A helical surface rich in charged side chains poses an awkward chemical problem: a binder has to cover the exposed hydrocarbon without stripping water from charges it cannot pair. The surface here belonged to L-dopachrome isomerase from Neocallimastigaceae, and the binder was a nanobody. All structures and effects were computed, with a predicted interface rather than an assay deciding each outcome.

The target sequence was: MPFIEIRTNATFNDKNRALKEVSSLVAKCLGKPESYVDVCIIDNVAMSFGGSTDTAALITLGSLGCIDARSNKSTSAAIFKYLGETIGLNSRRGYIHFIDLPAEDTGYGGSTFA

The starting nanobody, numbered sequentially rather than by an antibody scheme, was: QVQLQESGGGLVQAGSSLRLACAATGSTFKPHVMGWYRQAPGKQRGMVAIIFSFGFALYADSVKGRFTISRDNAKNTVYLQMNSLKPEDTATYYCHAELFPDGSDYGPTEEYWGQGTQVTVSS

A model of the two together, with the target as the first chain:
């Protein structure tokens, strides 16, 4: 049950398309059904990295499973390549925080996944 | 109406190479994902390799280092170079494409499958 939140001081030119592209990217990278992928893009926010306001990003990606050292490297590569192509992000000017979520700590449909 | 046309399958000996191609026709938009899945008798269809329109590729562990996927976005065509083929690679290989709906971007992602091409690797 993956989610991703992308915060950036850059602008996505077509946010609806970016939502769809990121949704597909996360599903493929994690090997999860896309129907449960939750994507949030928050662009044009005040942000600095290393004291500079050049293009930057702050990203959180959580999932019930599929969060591990090897998978995270692949997912990081995909997300930074995508953001480089779409918003001109330098891959050294952002972080992805990966969160492995317990099923009992994820609410859905008025219950949890436990 | 999008159609996928596969080519390049066949019967080969272990250690040989094959190159699959798949062209997507009938759309003015490039697919955001193209690739191949395979299904051996008695097995579920599984991902072999996919490539995004921005050039990032994902591979099944069993083919990493032996298979290379590439795409020509101008032709909406994807290629799979299969080197060092093993008998375990014997399967029907299906081309797959995912597209966003034309213009509006509010509709669901559309998925298309080819008819499949047989790859048989003899020892």

The nanobody's CDR2 lay against target Leu25, Lys28, Cys29 and a second helix running from Ala77 to Glu85. CDR3 reached the stretch from Asp14 to Glu21, while framework Asp61 paired with target Arg70. Each step mutated the best design so far, the parent, and was judged against it.

The first step combined Leu58Gly in CDR2 with Phe100Ile in CDR3. Leu58 had rested on target Lys28 and Cys29, and Phe100 on Arg17, Lys20 and Glu21. The variant underperformed in silico. Gly58 made no consistent contact, whereas Ile100 kept the ring's partners and added a backbone hydrogen bond to Arg17. Losing the leucine's packing was the more obvious cost, though the two mutations were not separated.

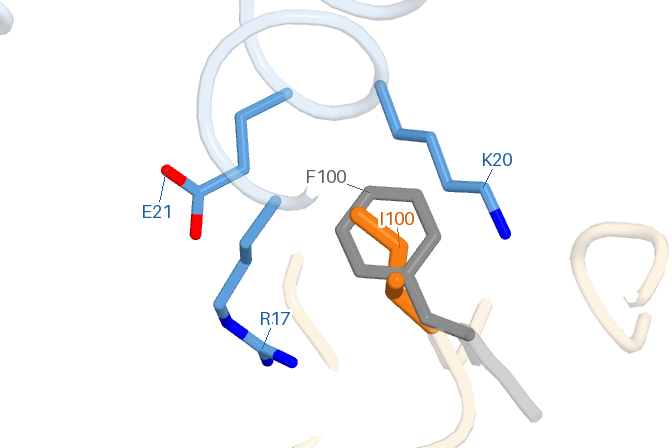
Phe100Ile beside target Arg17, Lys20 and Glu21, with the old side chain in gray, the new one in orange and target residues in blue. In every panel, a dashed line is a polar contact in that particular model; the discussion ignores those that don't recur across predictions.

Next came Phe52Pro and Leu58Phe, both in CDR2, where Phe52 had covered target Leu25 and Lys28 and Leu58 had met Lys28 and Cys29. Predicted binding was sharply reduced, and the nanobody could not be placed reliably. Proline may have distorted the strand while removing an aromatic contact, or the ring at 58 may have been too bulky.

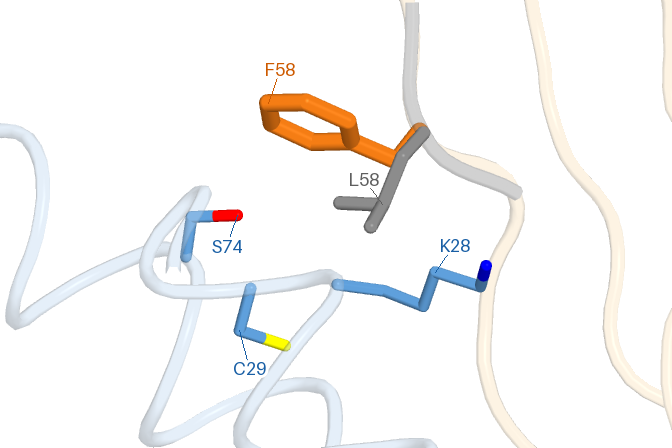
Leu58Phe, superposed on the parent's pose, with target Lys28, Cys29 and Ser74.

The third step paired Leu58Tyr, at the same Lys28 and Cys29 contact, with Tyr106Gln in CDR3, whose tyrosine had packed against and hydrogen-bonded to target Asn16. This was a much poorer predicted binder. With no trustworthy binding geometry, there were no new contacts to interpret, but an aromatic at 58 was again present.

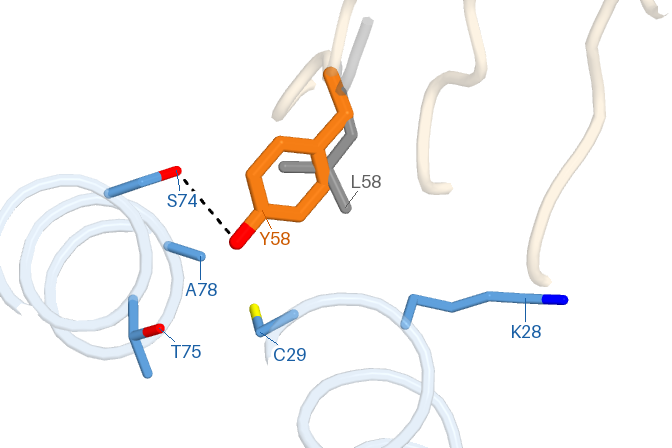
Leu58Tyr among target Lys28, Cys29, Ser74, Thr75 and Ala78.

Leu58Tyr was then tried with Phe56Leu, replacing a CDR2 ring that had lain across target Ala77, Ala78 and Lys81. The pair was computed to be strongly unfavorable, and the docking was again uncertain. Although position 58 never changed alone, the pattern suggested a space suited to leucine, underfilled by glycine and crowded by a ring.

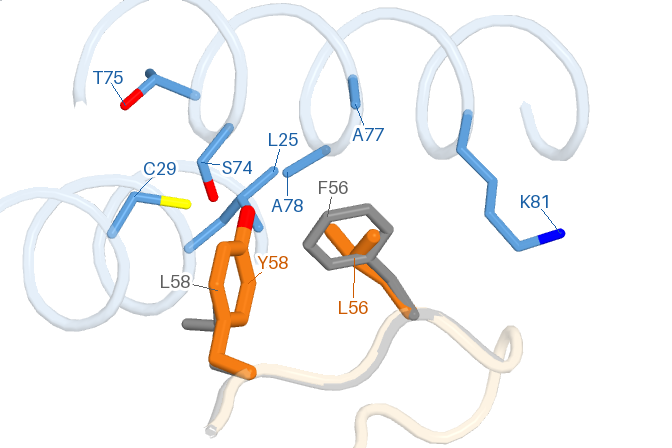
Leu58Tyr and Phe56Leu, superposed on the parent's pose, near target Leu25, Cys29, Ser74, Ala78 and Lys81.

In CDR1, step five introduced Lys30Asp and His32Phe. Lys30 had only grazed target Arg17, and His32 had hydrogen-bonded to Ser24. The variant outperformed the parent in silico and replaced it. Asp30 formed a salt bridge with Arg17, while Phe32 packed against Glu21, Ser24, Leu25 and Tyr82. Elsewhere, the nanobody's Phe54 gained a backbone hydrogen bond to Lys81, and its Glu98 a hydrogen bond to Ser24. Charge complementarity and fuller packing were both plausible contributors.

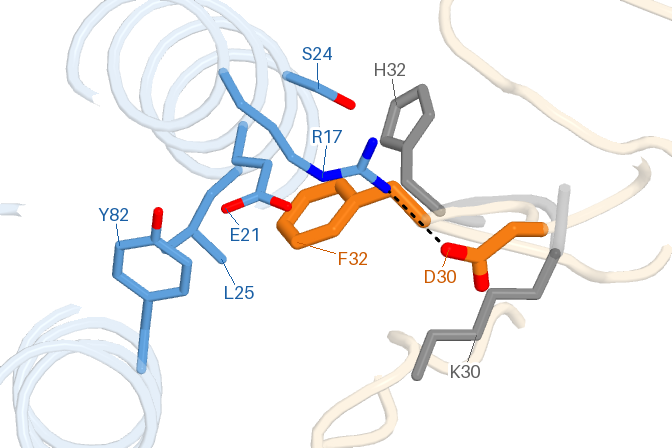
His32Phe and Lys30Asp with target Arg17, Glu21, Ser24, Leu25 and Tyr82.

Phe32Ile followed, together with Thr109Phe in CDR3. Phe32 had spanned the patch from target Glu21 to Tyr82, and Thr109 had just brushed Glu34. Predicted binding was reduced. Ile32 retained only Glu21, and Phe54 lost its backbone bond to Lys81. Phe109 did pack on Lys20 and Glu34, but this apparently could not make up for a side chain at 32 too short to reach Tyr82.

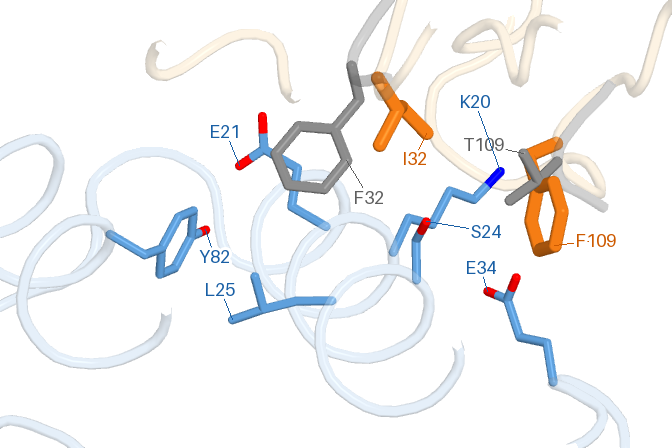
Phe32Ile and Thr109Phe near target Lys20, Glu21, Ser24, Leu25, Glu34 and Tyr82.

Step seven put two acids into CDR2, Ile50Asp and Gly55Glu. Ile50 had packed on target Lys28, and Gly55 had sat at the fringe of Lys81. The result was a poorer predicted binder. Asp50 made a salt bridge with Lys28, but Glu55 hardly engaged Lys81, and the nanobody's Asp105 lost its backbone bond to Lys20. Since Glu98 already paired with Lys28, another carboxylate may not have repaid the cost of shedding its water.

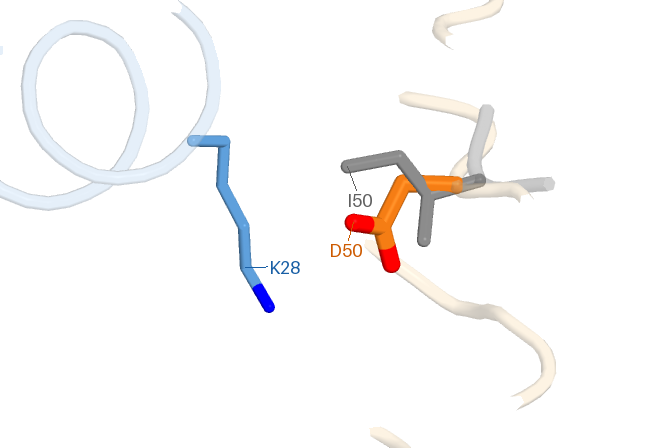
Ile50Asp next to target Lys28.

Phe54Arg in CDR2 was then combined with Gly107Ser in CDR3. Phe54 had packed against target Leu25, Lys81, Tyr82 and Glu85, and both old residues had made backbone hydrogen bonds, to Lys81 and Lys20 respectively. The combination was predicted to be damaging. The nanobody adopted a different pose, with Arg54 against Lys28 and bonded to the backbone of Cys29, and Ser107 without a lasting partner. The original arrangement probably depended on the ring, the glycine's flexibility, or both.

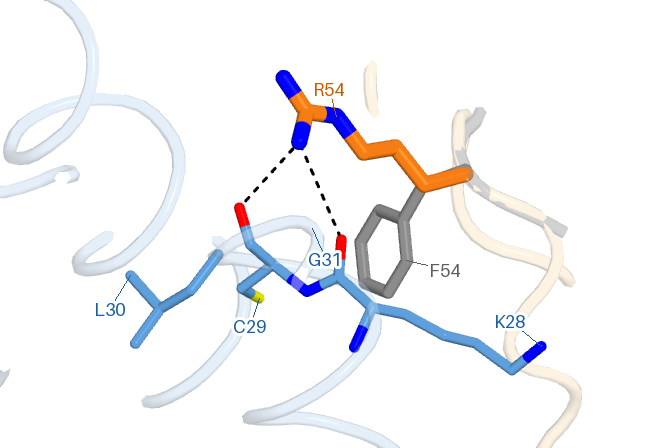
Phe54Arg, with the parent superposed on the variant's pose, beside target Lys28, Cys29, Leu30 and Gly31.

The ninth step made Phe56Trp, at the contact with target Ala77, Ala78 and Lys81, and Ser104Gln, at a CDR3 position with no regular partner. This variant underperformed in silico. Trp56 kept the alanines but lost Lys81, Phe54 lost its backbone bond to that lysine, and Gln104 merely skimmed Asn16. The larger ring seemed to fit this helix less well.

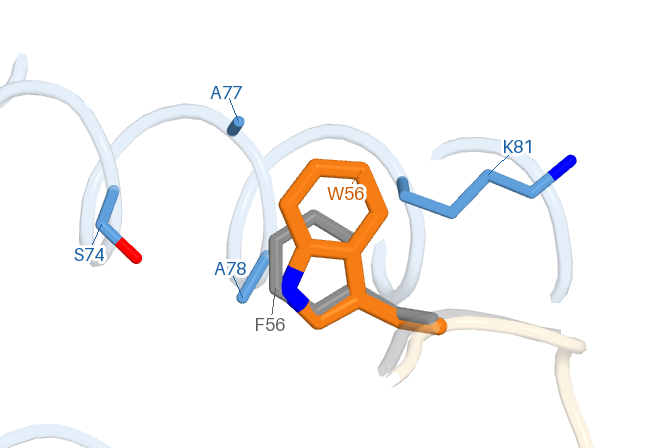
Phe56Trp against target Ser74, Ala77, Ala78 and Lys81.

Two leucines entered CDR3 next, as Tyr106Leu and Thr109Leu. In this parent, Tyr106 had only light contact with target Asn16 and Lys20, as did Thr109 with Glu34. Predicted binding was improved, and the variant became the parent. Both leucines stayed marginal, Leu106 near Lys20 and Leu109 near Lys20 and Ser24, while the nanobody's His96 gained a hydrogen bond to Lys28. The leucines' own contacts did not explain the gain; the loop may have settled differently.

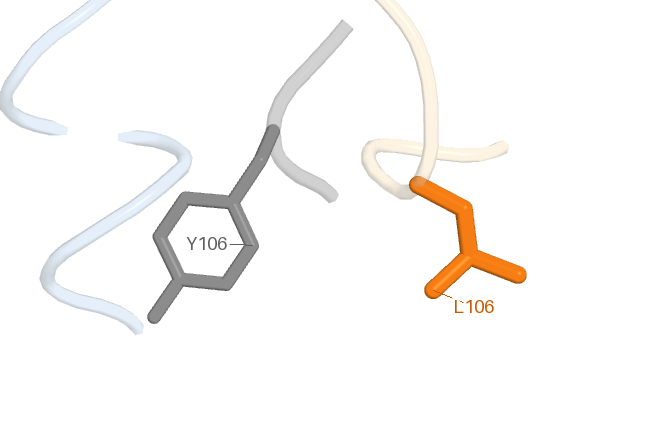
Tyr106Leu, with the parent superposed on the variant's pose and no target residue close enough to be drawn.

Step eleven changed CDR3 with Glu98Lys and Phe100Gln. Glu98 had bonded to target Ser24 and formed a salt bridge with Lys28, though it lay near Glu34; Phe100 had covered Arg17, Lys20 and Glu21. The changes were predicted to be severely damaging, and no convincing pose emerged. Charge reversal would set lysine against lysine, and glutamine would offer less nonpolar surface to those long side chains.

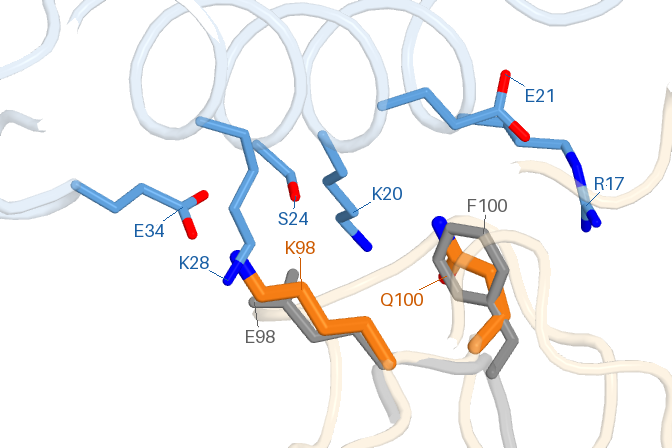
Glu98Lys and Phe100Gln, superposed on the parent's pose, with target Arg17, Lys20, Glu21, Ser24, Lys28 and Glu34.

Phe56Gln then came with Asp105Ile. Phe56 had still covered the target's two alanines and Lys81, while Asp105 in CDR3 had packed on Arg17 and made a backbone bond to Lys20, close to the like charge of Asp14. The pair was computed to be unfavorable. Ile105 preserved those interactions and packed on Asp14 without the repulsion, but Gln56, like tryptophan before it, lost Lys81. That loss was the likelier cause.

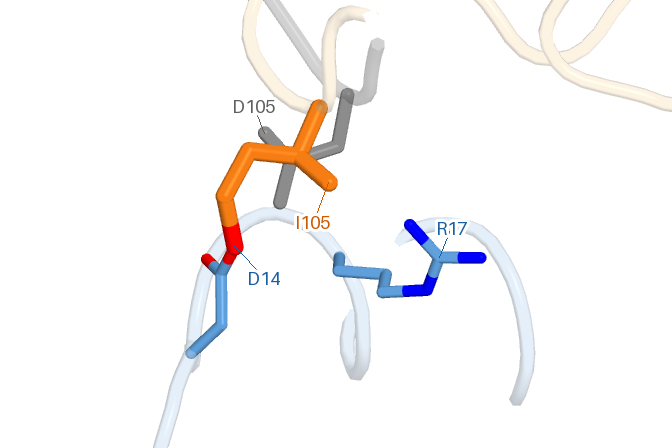
Asp105Ile beside target Asp14 and Arg17.

Step thirteen introduced Phe32Tyr and His96Trp. Phe32 had been packing on target Glu21, Ser24 and Tyr82, and His96 in CDR3 hydrogen-bonding to Lys28. Predicted binding fell steeply. The pose shifted, and Tyr32 bonded to the backbone of Glu21 but lost Tyr82. Trp96 only packed on Lys28, and a hydrogen bond from framework Tyr37 to that lysine disappeared too. Either added bulk could have displaced the nanobody.

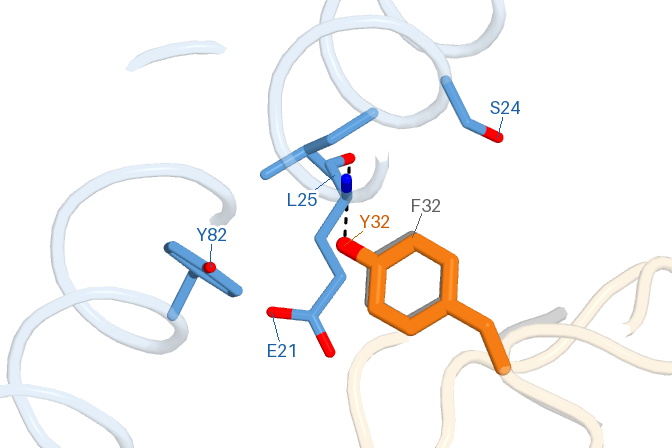
Phe32Tyr with target Glu21, Ser24, Leu25 and Tyr82.

Asp105Trp and Leu109Asp came next, replacing the aspartate beside target Asp14, Arg17 and Lys20 and the leucine that skirted Lys20 and Ser24. The variant was a poorer predicted binder. Trp105 packed on Asn16, Leu19 and Lys20 and hydrogen-bonded to Asn16, but Asp109 brought its charge near Glu34. Tyr37 and His96 both released Lys28, and Phe100 left Arg17, suggesting that the new contacts came at the expense of established ones.

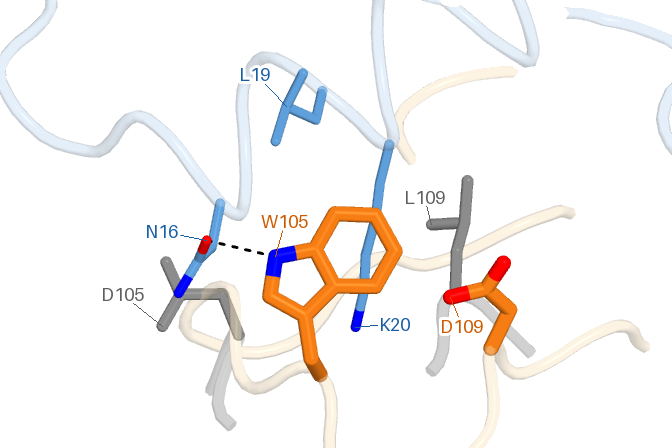
Asp105Trp and Leu109Asp, with the parent superposed on the variant's pose, near target Asn16, Leu19 and Lys20.

Val33Ile in CDR1 and Asp105Glu each added a single carbon. Val33 had lightly touched target Ser24 and Lys28, and Asp105 had held Arg17 and Lys20. The variant underperformed by a wide margin in silico. Ile33 packed on Lys81 instead, Glu105 had no stable contact, and His96 lost its bond to Lys28. The interface appeared to have rearranged, though which mutation drove this was unclear.

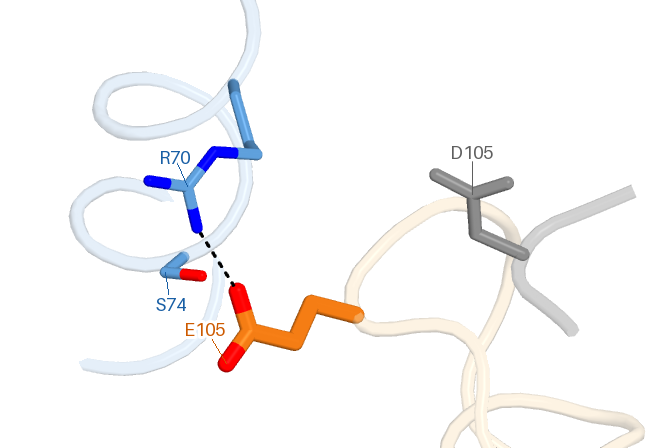
Asp105Glu, with the parent superposed on the variant's pose, near target Arg70 and Ser74.

Step sixteen combined Phe100Leu, at the contact with target Arg17, Lys20 and Glu21, and Leu109Tyr, at the edge of Lys20 and Ser24. This was computed to be highly unfavorable. Leu100 retained only Lys20, while Tyr109 packed on Lys20 and Glu21. The tyrosine may have competed for that surface without replacing the phenylalanine's broad coverage.

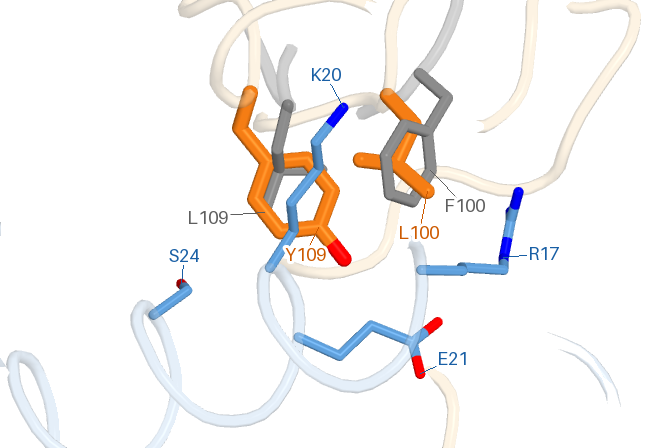
Phe100Leu and Leu109Tyr with target Arg17, Lys20, Glu21 and Ser24.

The best design was therefore the one from step ten, carrying Lys30Asp, His32Phe, Tyr106Leu and Thr109Leu. It was a much better predicted binder than the start, with a confidently modelled interface, although the Asp30 salt bridge was no longer among its contacts.

Its sequence was: QVQLQESGGGLVQAGSSLRLACAATGSTFDPFVMGWYRQAPGKQRGMVAIIFSFGFALYADSVKGRFTISRDNAKNTVYLQMNSLKPEDTATYYCHAELFPDGSDLGPLEEYWGQGTQVTVSS

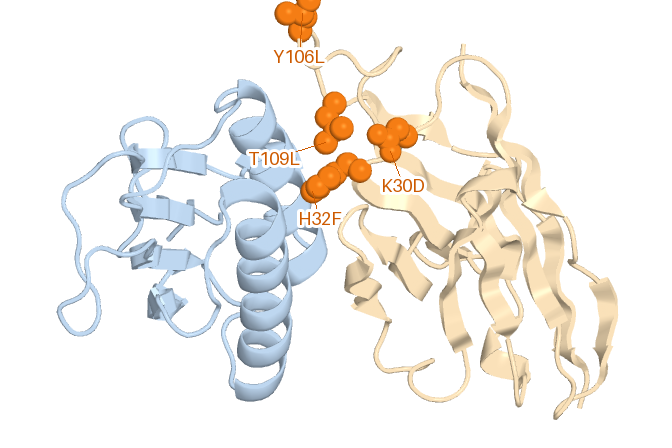
The final complex, with the target in pale blue, the nanobody in pale orange and side chains that differ from the start as orange spheres.

Taken together, and allowing that mutations always came in pairs, the predictions favored phenylalanines laid across the target's helices: nanobody position 32 on Glu21, Ser24 and Tyr82, 52 on Leu25 and Lys28, 54 on Leu25, Lys81, Tyr82 and Glu85, 56 on Ala77, Ala78 and Lys81, and 100 on Arg17, Lys20 and Glu21. Around target Lys28, they favored aliphatic packing from Ile50 and Leu58, with polar partners in Tyr37, His96 and Glu98. Asp105 and Gly107 held target Lys20 through backbone bonds, Asp61 paired with Arg70 throughout the successive parents' run to the final design, and leucines suited the peripheral positions 106 and 109.

What the predictions disfavored was replacing those phenylalanines, even with other aromatics, putting glycine or a ring at 58, reversing the charge at 98, and adding acids at 50 or near target Glu34. A new salt bridge or hydrogen bond was not enough when the contacts around it were lost.